# Mutating a nanobody against a DUF1273 protein

The nanobody covered a surface of the DUF1273 domain-containing protein from a Clostridiales bacterium where a helix lies beside beta strands. The helix presented mostly charged and polar side chains, while leucines and isoleucines from both helix and strands formed a hydrophobic patch. All structures and outcomes described here were computed, and none was measured in an experiment.

Target sequence: MNLCNITPPEQTCCFTGHRRIQPSQVEELNKRLSSIIDTLYKEGVRHFRCGGALGFDSLAALAVIRSKREHSDIRLILILPCIDQTHGWSRADERIYERIRESADEVVYTATEYSRQNMLLRDRALVDGCGICVAYMNSASGGTGYTVRYAVRSGLRVLNLGKSAIPIFTTA

Starting nanobody: EVQLVESGGGLVQAGGSLRLFCAASGFTVSSYAMAWLRQAPGKRREWVALILTDGYKLYADSVKDRFTISRDNAKNTVSLQMNSLKPEDTAIYFCARGRLLLPDLWGQGTQVTVSS

Residues are numbered sequentially along each chain, without an antibody numbering scheme. All mutations were made in the nanobody, and each trial was built on and compared with the reference, the best design up to that point.

1. T53Q/L58D changed CDR2, where Thr53 hydrogen-bonded to target Thr39 and Leu58 lay against target Arg32. The pair was computed to be highly unfavorable. No reliable binding pose emerged, so contacts could not explain the loss, and neither mutation could be singled out.

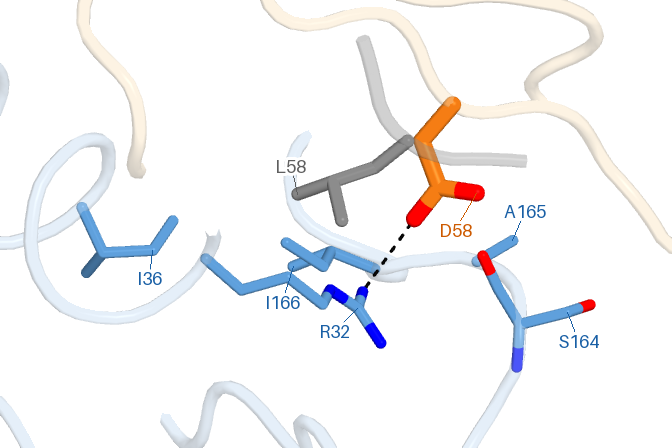
L58D is shown near target Arg32, Ile36 and Ser164, with the old side chain in gray, the new one in orange and target residues in blue. Dashes in these pictures mark polar contacts in a single prediction; only those that persist from model to model count as bonds in the text.

2. T53H/L101Q replaced the same threonine along with Leu101 in CDR3, which touched target Leu40 and Leu159. This variant came out far behind in the prediction and could not be placed on the target with confidence. A polar amide may have suited the hydrophobic patch poorly, although the histidine could also have been responsible.

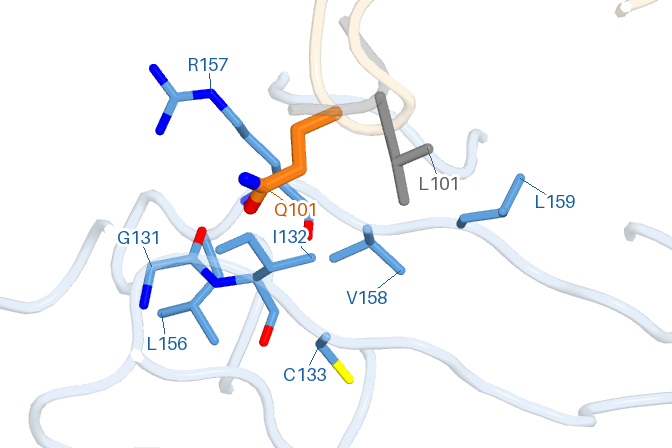
L101Q is laid onto the earlier design's pose, near target Ile132, Arg157 and Leu159.

3. D54N/L101G altered CDR2's Asp54, which hydrogen-bonded to target Ser35, and again Leu101, next to target Leu40 and Leu159. The result was expected to be a much weaker binder, and its position on the target was uncertain. Glycine removes a hydrophobic side chain and loosens the backbone, a plausible cause that this pair did not isolate.

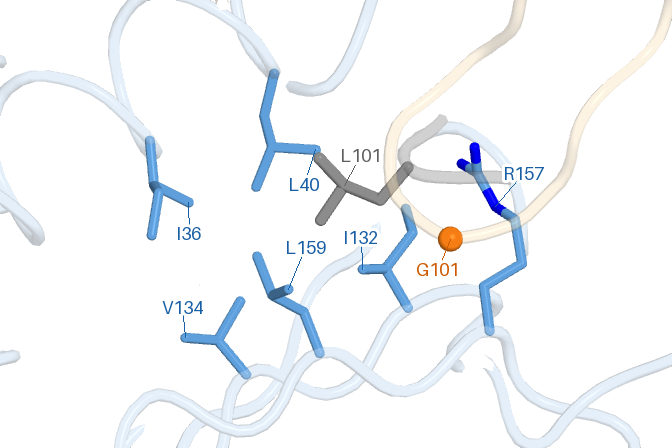
L101G is shown with target Leu40, Ile132 and Leu159.

4. T53I/D54N changed the neighboring CDR2 residues that hydrogen-bonded to target Thr39 and Ser35. The modelled interface improved, and both mutations entered the reference. Ile53 made a backbone hydrogen bond to Thr39 and rested against target Thr39 and Lys42, while Asn54 kept the bond to Ser35. Added nonpolar contact may have helped, as may removing a negative charge near target Asp38.

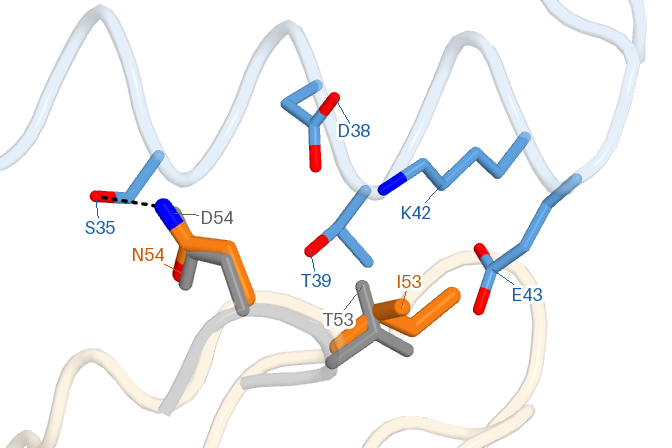
T53I/D54N is shown beside target Ser35, Asp38, Thr39 and Lys42.

5. L52N/L102F replaced CDR2's Leu52, which sat against target Ser35 and Ile36, and CDR3's Leu102, which met target Arg157 and Phe169. The combination was expected to hurt greatly. It gave no dependable pose to inspect, but one possibility was that asparagine was too polar to lie against Ile36.

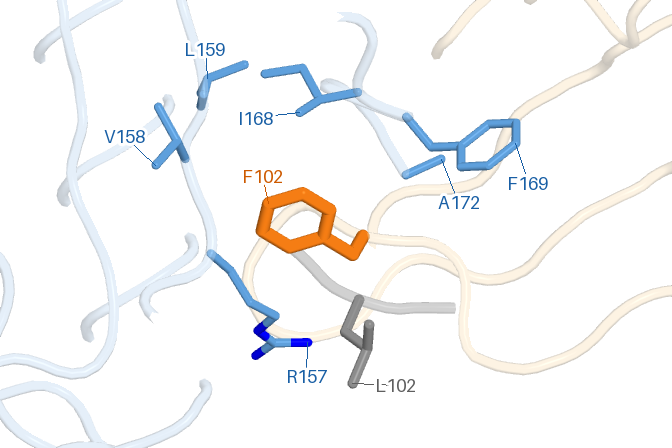
L102F is shown near target Arg157, Leu159 and Phe169.

6. L52F/L102F put phenylalanine in place of the same leucines, one on the target helix and one by target Arg157 and Phe169. The prediction came out about level, and the reference was kept. Each ring touched the same partners as the leucine before it. Since L102F was shared with trial 5, the earlier loss pointed to Asn52, suggesting that position 52 needed hydrophobic character more than an exact shape.

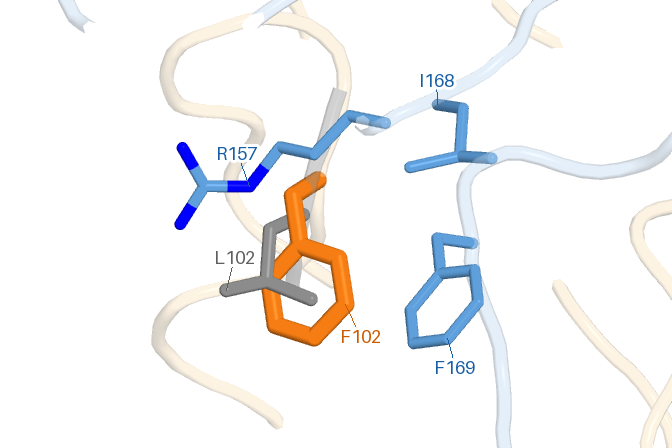
L102F is shown with target Arg157, Ile168 and Phe169.

7. G98V added a side chain to a CDR3 glycine that only grazed target Glu43. It was computed to be highly favorable and was carried forward. Valine itself still hardly reached Glu43, but contacts appeared elsewhere: nanobody Leu58 with target Leu159, nanobody Asp61 with target Ser164, and nanobody Leu100 with Glu43. The branched residue probably acted indirectly, restricting the loop and adjusting how the nanobody sat.

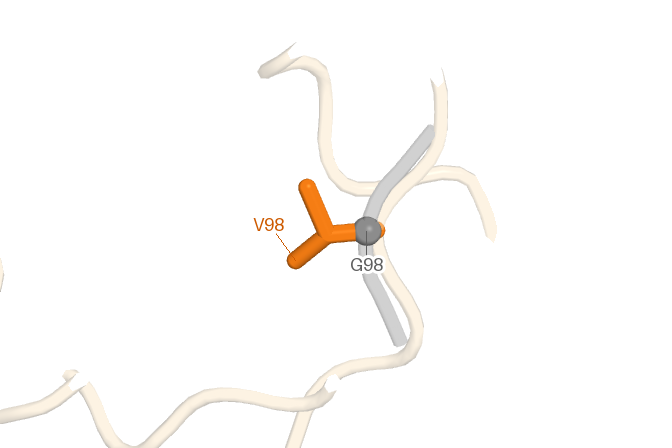
G98V is shown with no target residue close enough to be drawn.

8. I53T/R99S restored threonine at position 53, where isoleucine touched target Thr39 and Lys42. It also removed CDR3's Arg99, which in the reference formed a salt bridge with target Glu10 and a hydrogen bond to the backbone of target Glu43. The modelled interface deteriorated sharply. Both smaller residues made only glancing contact, so the cost could have come from lost packing, lost charge pairing or both.

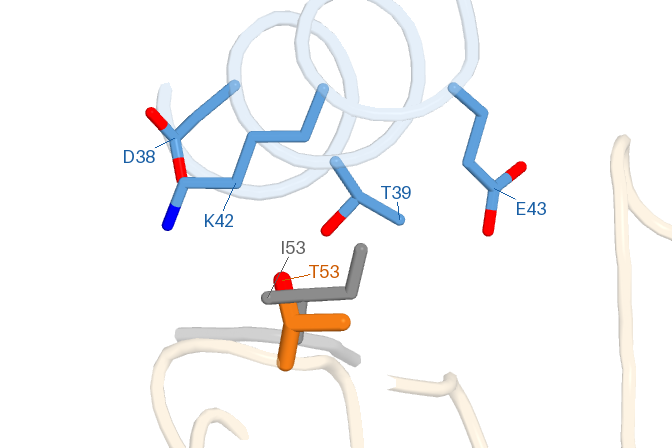
I53T is shown beside target Asp38, Thr39 and Lys42.

9. L58E/Y59V changed Leu58, now against target Arg32 and Leu159, and its CDR2 neighbor Tyr59, which had no consistent target contact. The variant came out behind in the prediction. Glu58 formed a salt bridge with Arg32 but gave up the leucine's packing, and Val59 found no steady partner. An exposed ion pair may have been poor compensation, though losing the tyrosine could also have disturbed the nanobody itself.

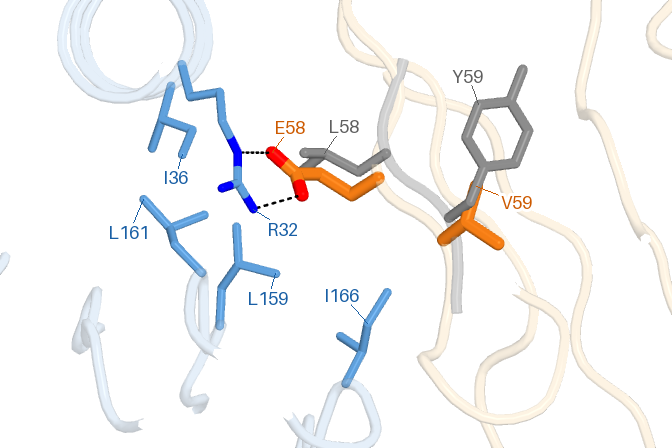
L58E/Y59V is shown with target Arg32, Ile36 and Leu159.

10. L101G, on its own, removed the side chain that lay against target Arg157 and Leu159. This was computed to be very unfavorable. Glycine scarcely reached the target, and nanobody Leu52, Leu58 and Leu100 also lost contacts. Leu101 therefore seemed to anchor the wider interface, which could account for trial 3 as well.

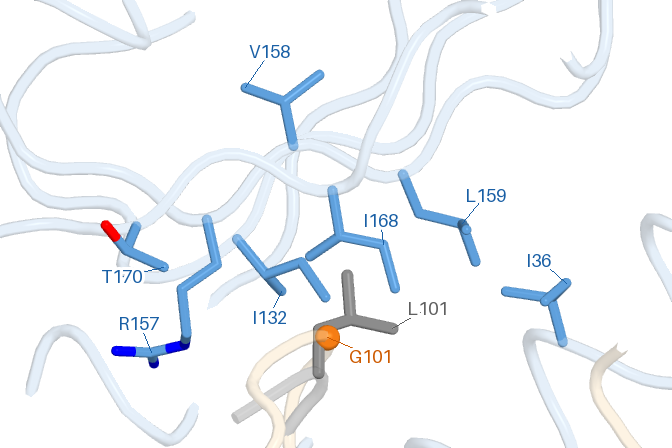
L101G is shown near target Ile132, Arg157, Leu159 and Ile168.

11. L52D/L102I exchanged Leu52, which covered target Ser35, Ile36 and Thr39, and Leu102, which leaned on target Arg157. A much weaker binder was predicted. Ile102 kept its contact, whereas Asp52 traded its packing for a hydrogen bond to Ser35. Nanobody Asn54 gained hydrogen bonds, but Ile53 lost its bond to the target. As in trial 5, a polar residue at position 52 was the likelier cause.

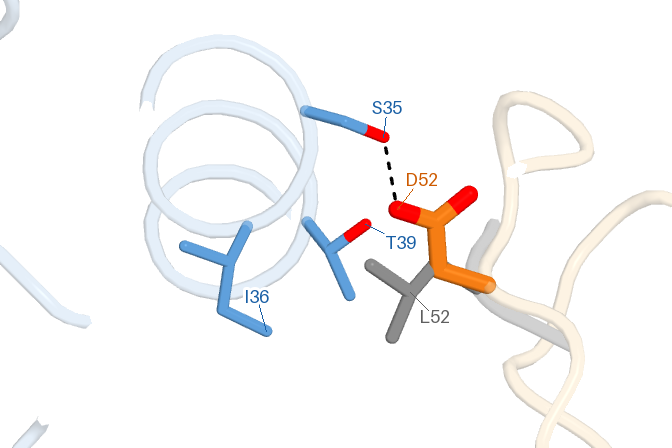
L52D is shown against target Ser35, Ile36 and Thr39.

12. L100H replaced a CDR3 leucine that touched target Glu10 and Glu43 and made backbone hydrogen bonds to Glu43 and target Arg157. The mutation was computed to be roughly neutral and was not retained. Histidine preserved these interactions, reached target Ile132 and added a hydrogen bond to the Glu43 backbone. The cost of partly burying a polar ring may have offset those gains.

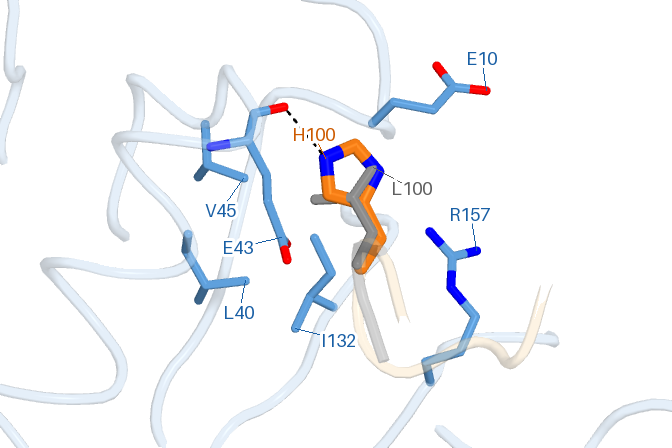
L100H is shown among target Glu10, Glu43, Ile132 and Arg157.

13. L58F/L101Y introduced aromatic rings at Leu58, beside target Arg32 and Leu159, and Leu101, beside target Arg157 and Leu159. The pair was expected to hurt substantially. Both rings nevertheless found additional partners, with Phe58 reaching target Ile36 and Ala165, and Tyr101 spreading across the hydrophobic patch. Nanobody Ile53 lost its backbone bond to target Thr39, hinting that the extra bulk shifted CDR2 on the helix.

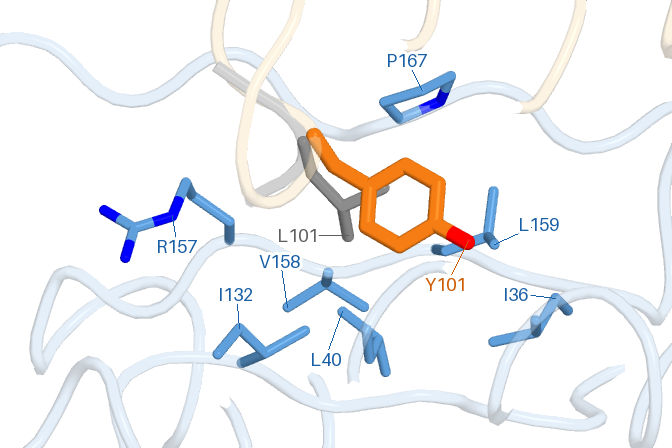
L101Y is shown with target Ile36, Leu40, Ile132, Leu159 and Pro167.

14. A33G removed a CDR1 methyl group that only brushed target Thr39 and Glu43. The modelled interface deteriorated greatly. Gly33 remained marginal, and although some contacts formed elsewhere, nanobody Ile53 lost its bond to Thr39 and nanobody Leu58 left target Arg32. Alanine's own contacts did not explain so large an effect; it may have supported the shape of the surrounding loops.

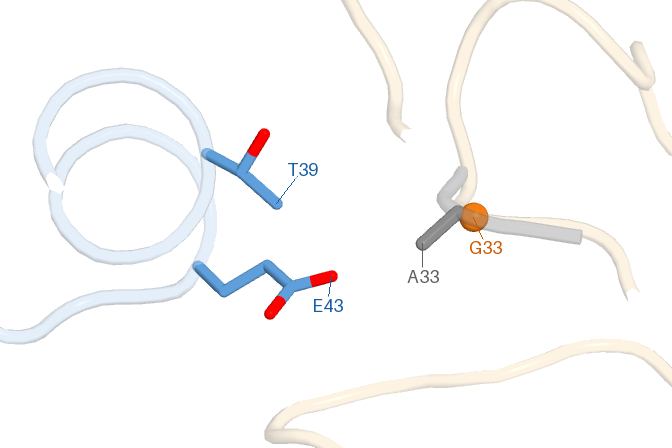
A33G is shown near target Thr39 and Glu43.

15. Y56D replaced a CDR2 tyrosine that hydrogen-bonded to target Glu28 and lay along target Lys31, Arg32 and Ser35. Predicted binding was essentially unchanged, so the tyrosine stayed. Asp56 formed a salt bridge with Arg32 and a hydrogen bond to Ser35, which apparently made up for the missing ring.

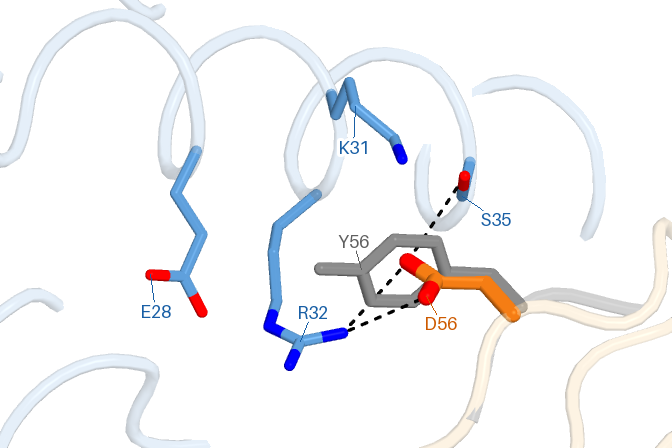
Y56D is shown beside target Glu28, Lys31, Arg32 and Ser35.

16. L101F enlarged the leucine that contacted target Arg157 and Leu159. The variant was expected to be a weaker binder. Phenylalanine touched target Leu40, Ile132 and Leu159 but no longer Arg157, and nanobody Leu58 lost contact with target Arg32. Together with the other variants at position 101, this suggested that shape mattered there as well as hydrophobicity.

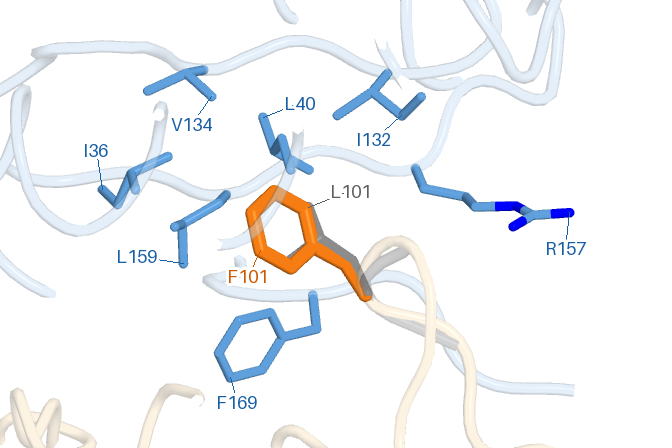
L101F is shown among target Leu40, Ile132, Arg157 and Leu159.

The best design overall came from trial 7 and carried T53I/D54N/G98V. It was expected to be a much stronger binder than the starting nanobody, and its interface was modelled with confidence.

Final nanobody: EVQLVESGGGLVQAGGSLRLFCAASGFTVSSYAMAWLRQAPGKRREWVALILINGYKLYADSVKDRFTISRDNAKNTVSLQMNSLKPEDTAIYFCARVRLLLPDLWGQGTQVTVSS

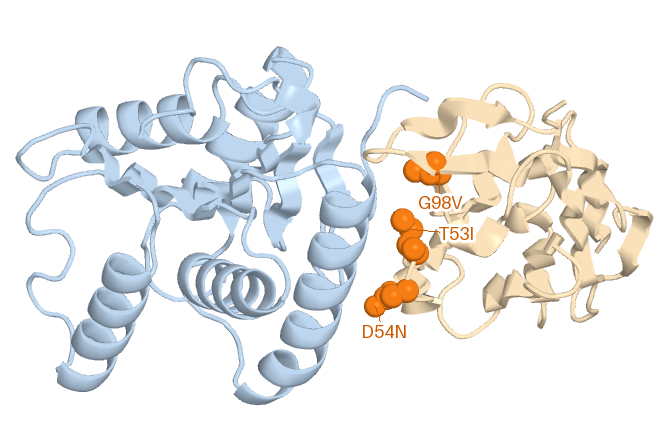
The whole final complex is shown with the target in pale blue, the nanobody in pale orange and the side chains of T53I/D54N/G98V as orange spheres.

Against this target, the predictions favored a binder that laid CDR2 along the helix and set CDR3 against the helix end and the strands. In CDR2, that meant a hydrophobic residue at position 52, the pairing of Ile53 and Asn54 over target Thr39 and Ser35, and probably leucine at 58. In CDR3, it meant leucine at 101 against target Leu159, and probably Arg99 opposite target Glu10. Val98 and Ala33 were each strongly preferred to glycine despite making little contact.

There was more freedom at binder positions 56 (tyrosine or aspartate), 100 (leucine or histidine) and apparently 102 (leucine or phenylalanine). The predictions argued against polar residues at 52, and against glycine or an aromatic ring at 101. Additional contacts alone were a poor guide, since several variants gained them while losing existing ones along the helix and came out behind.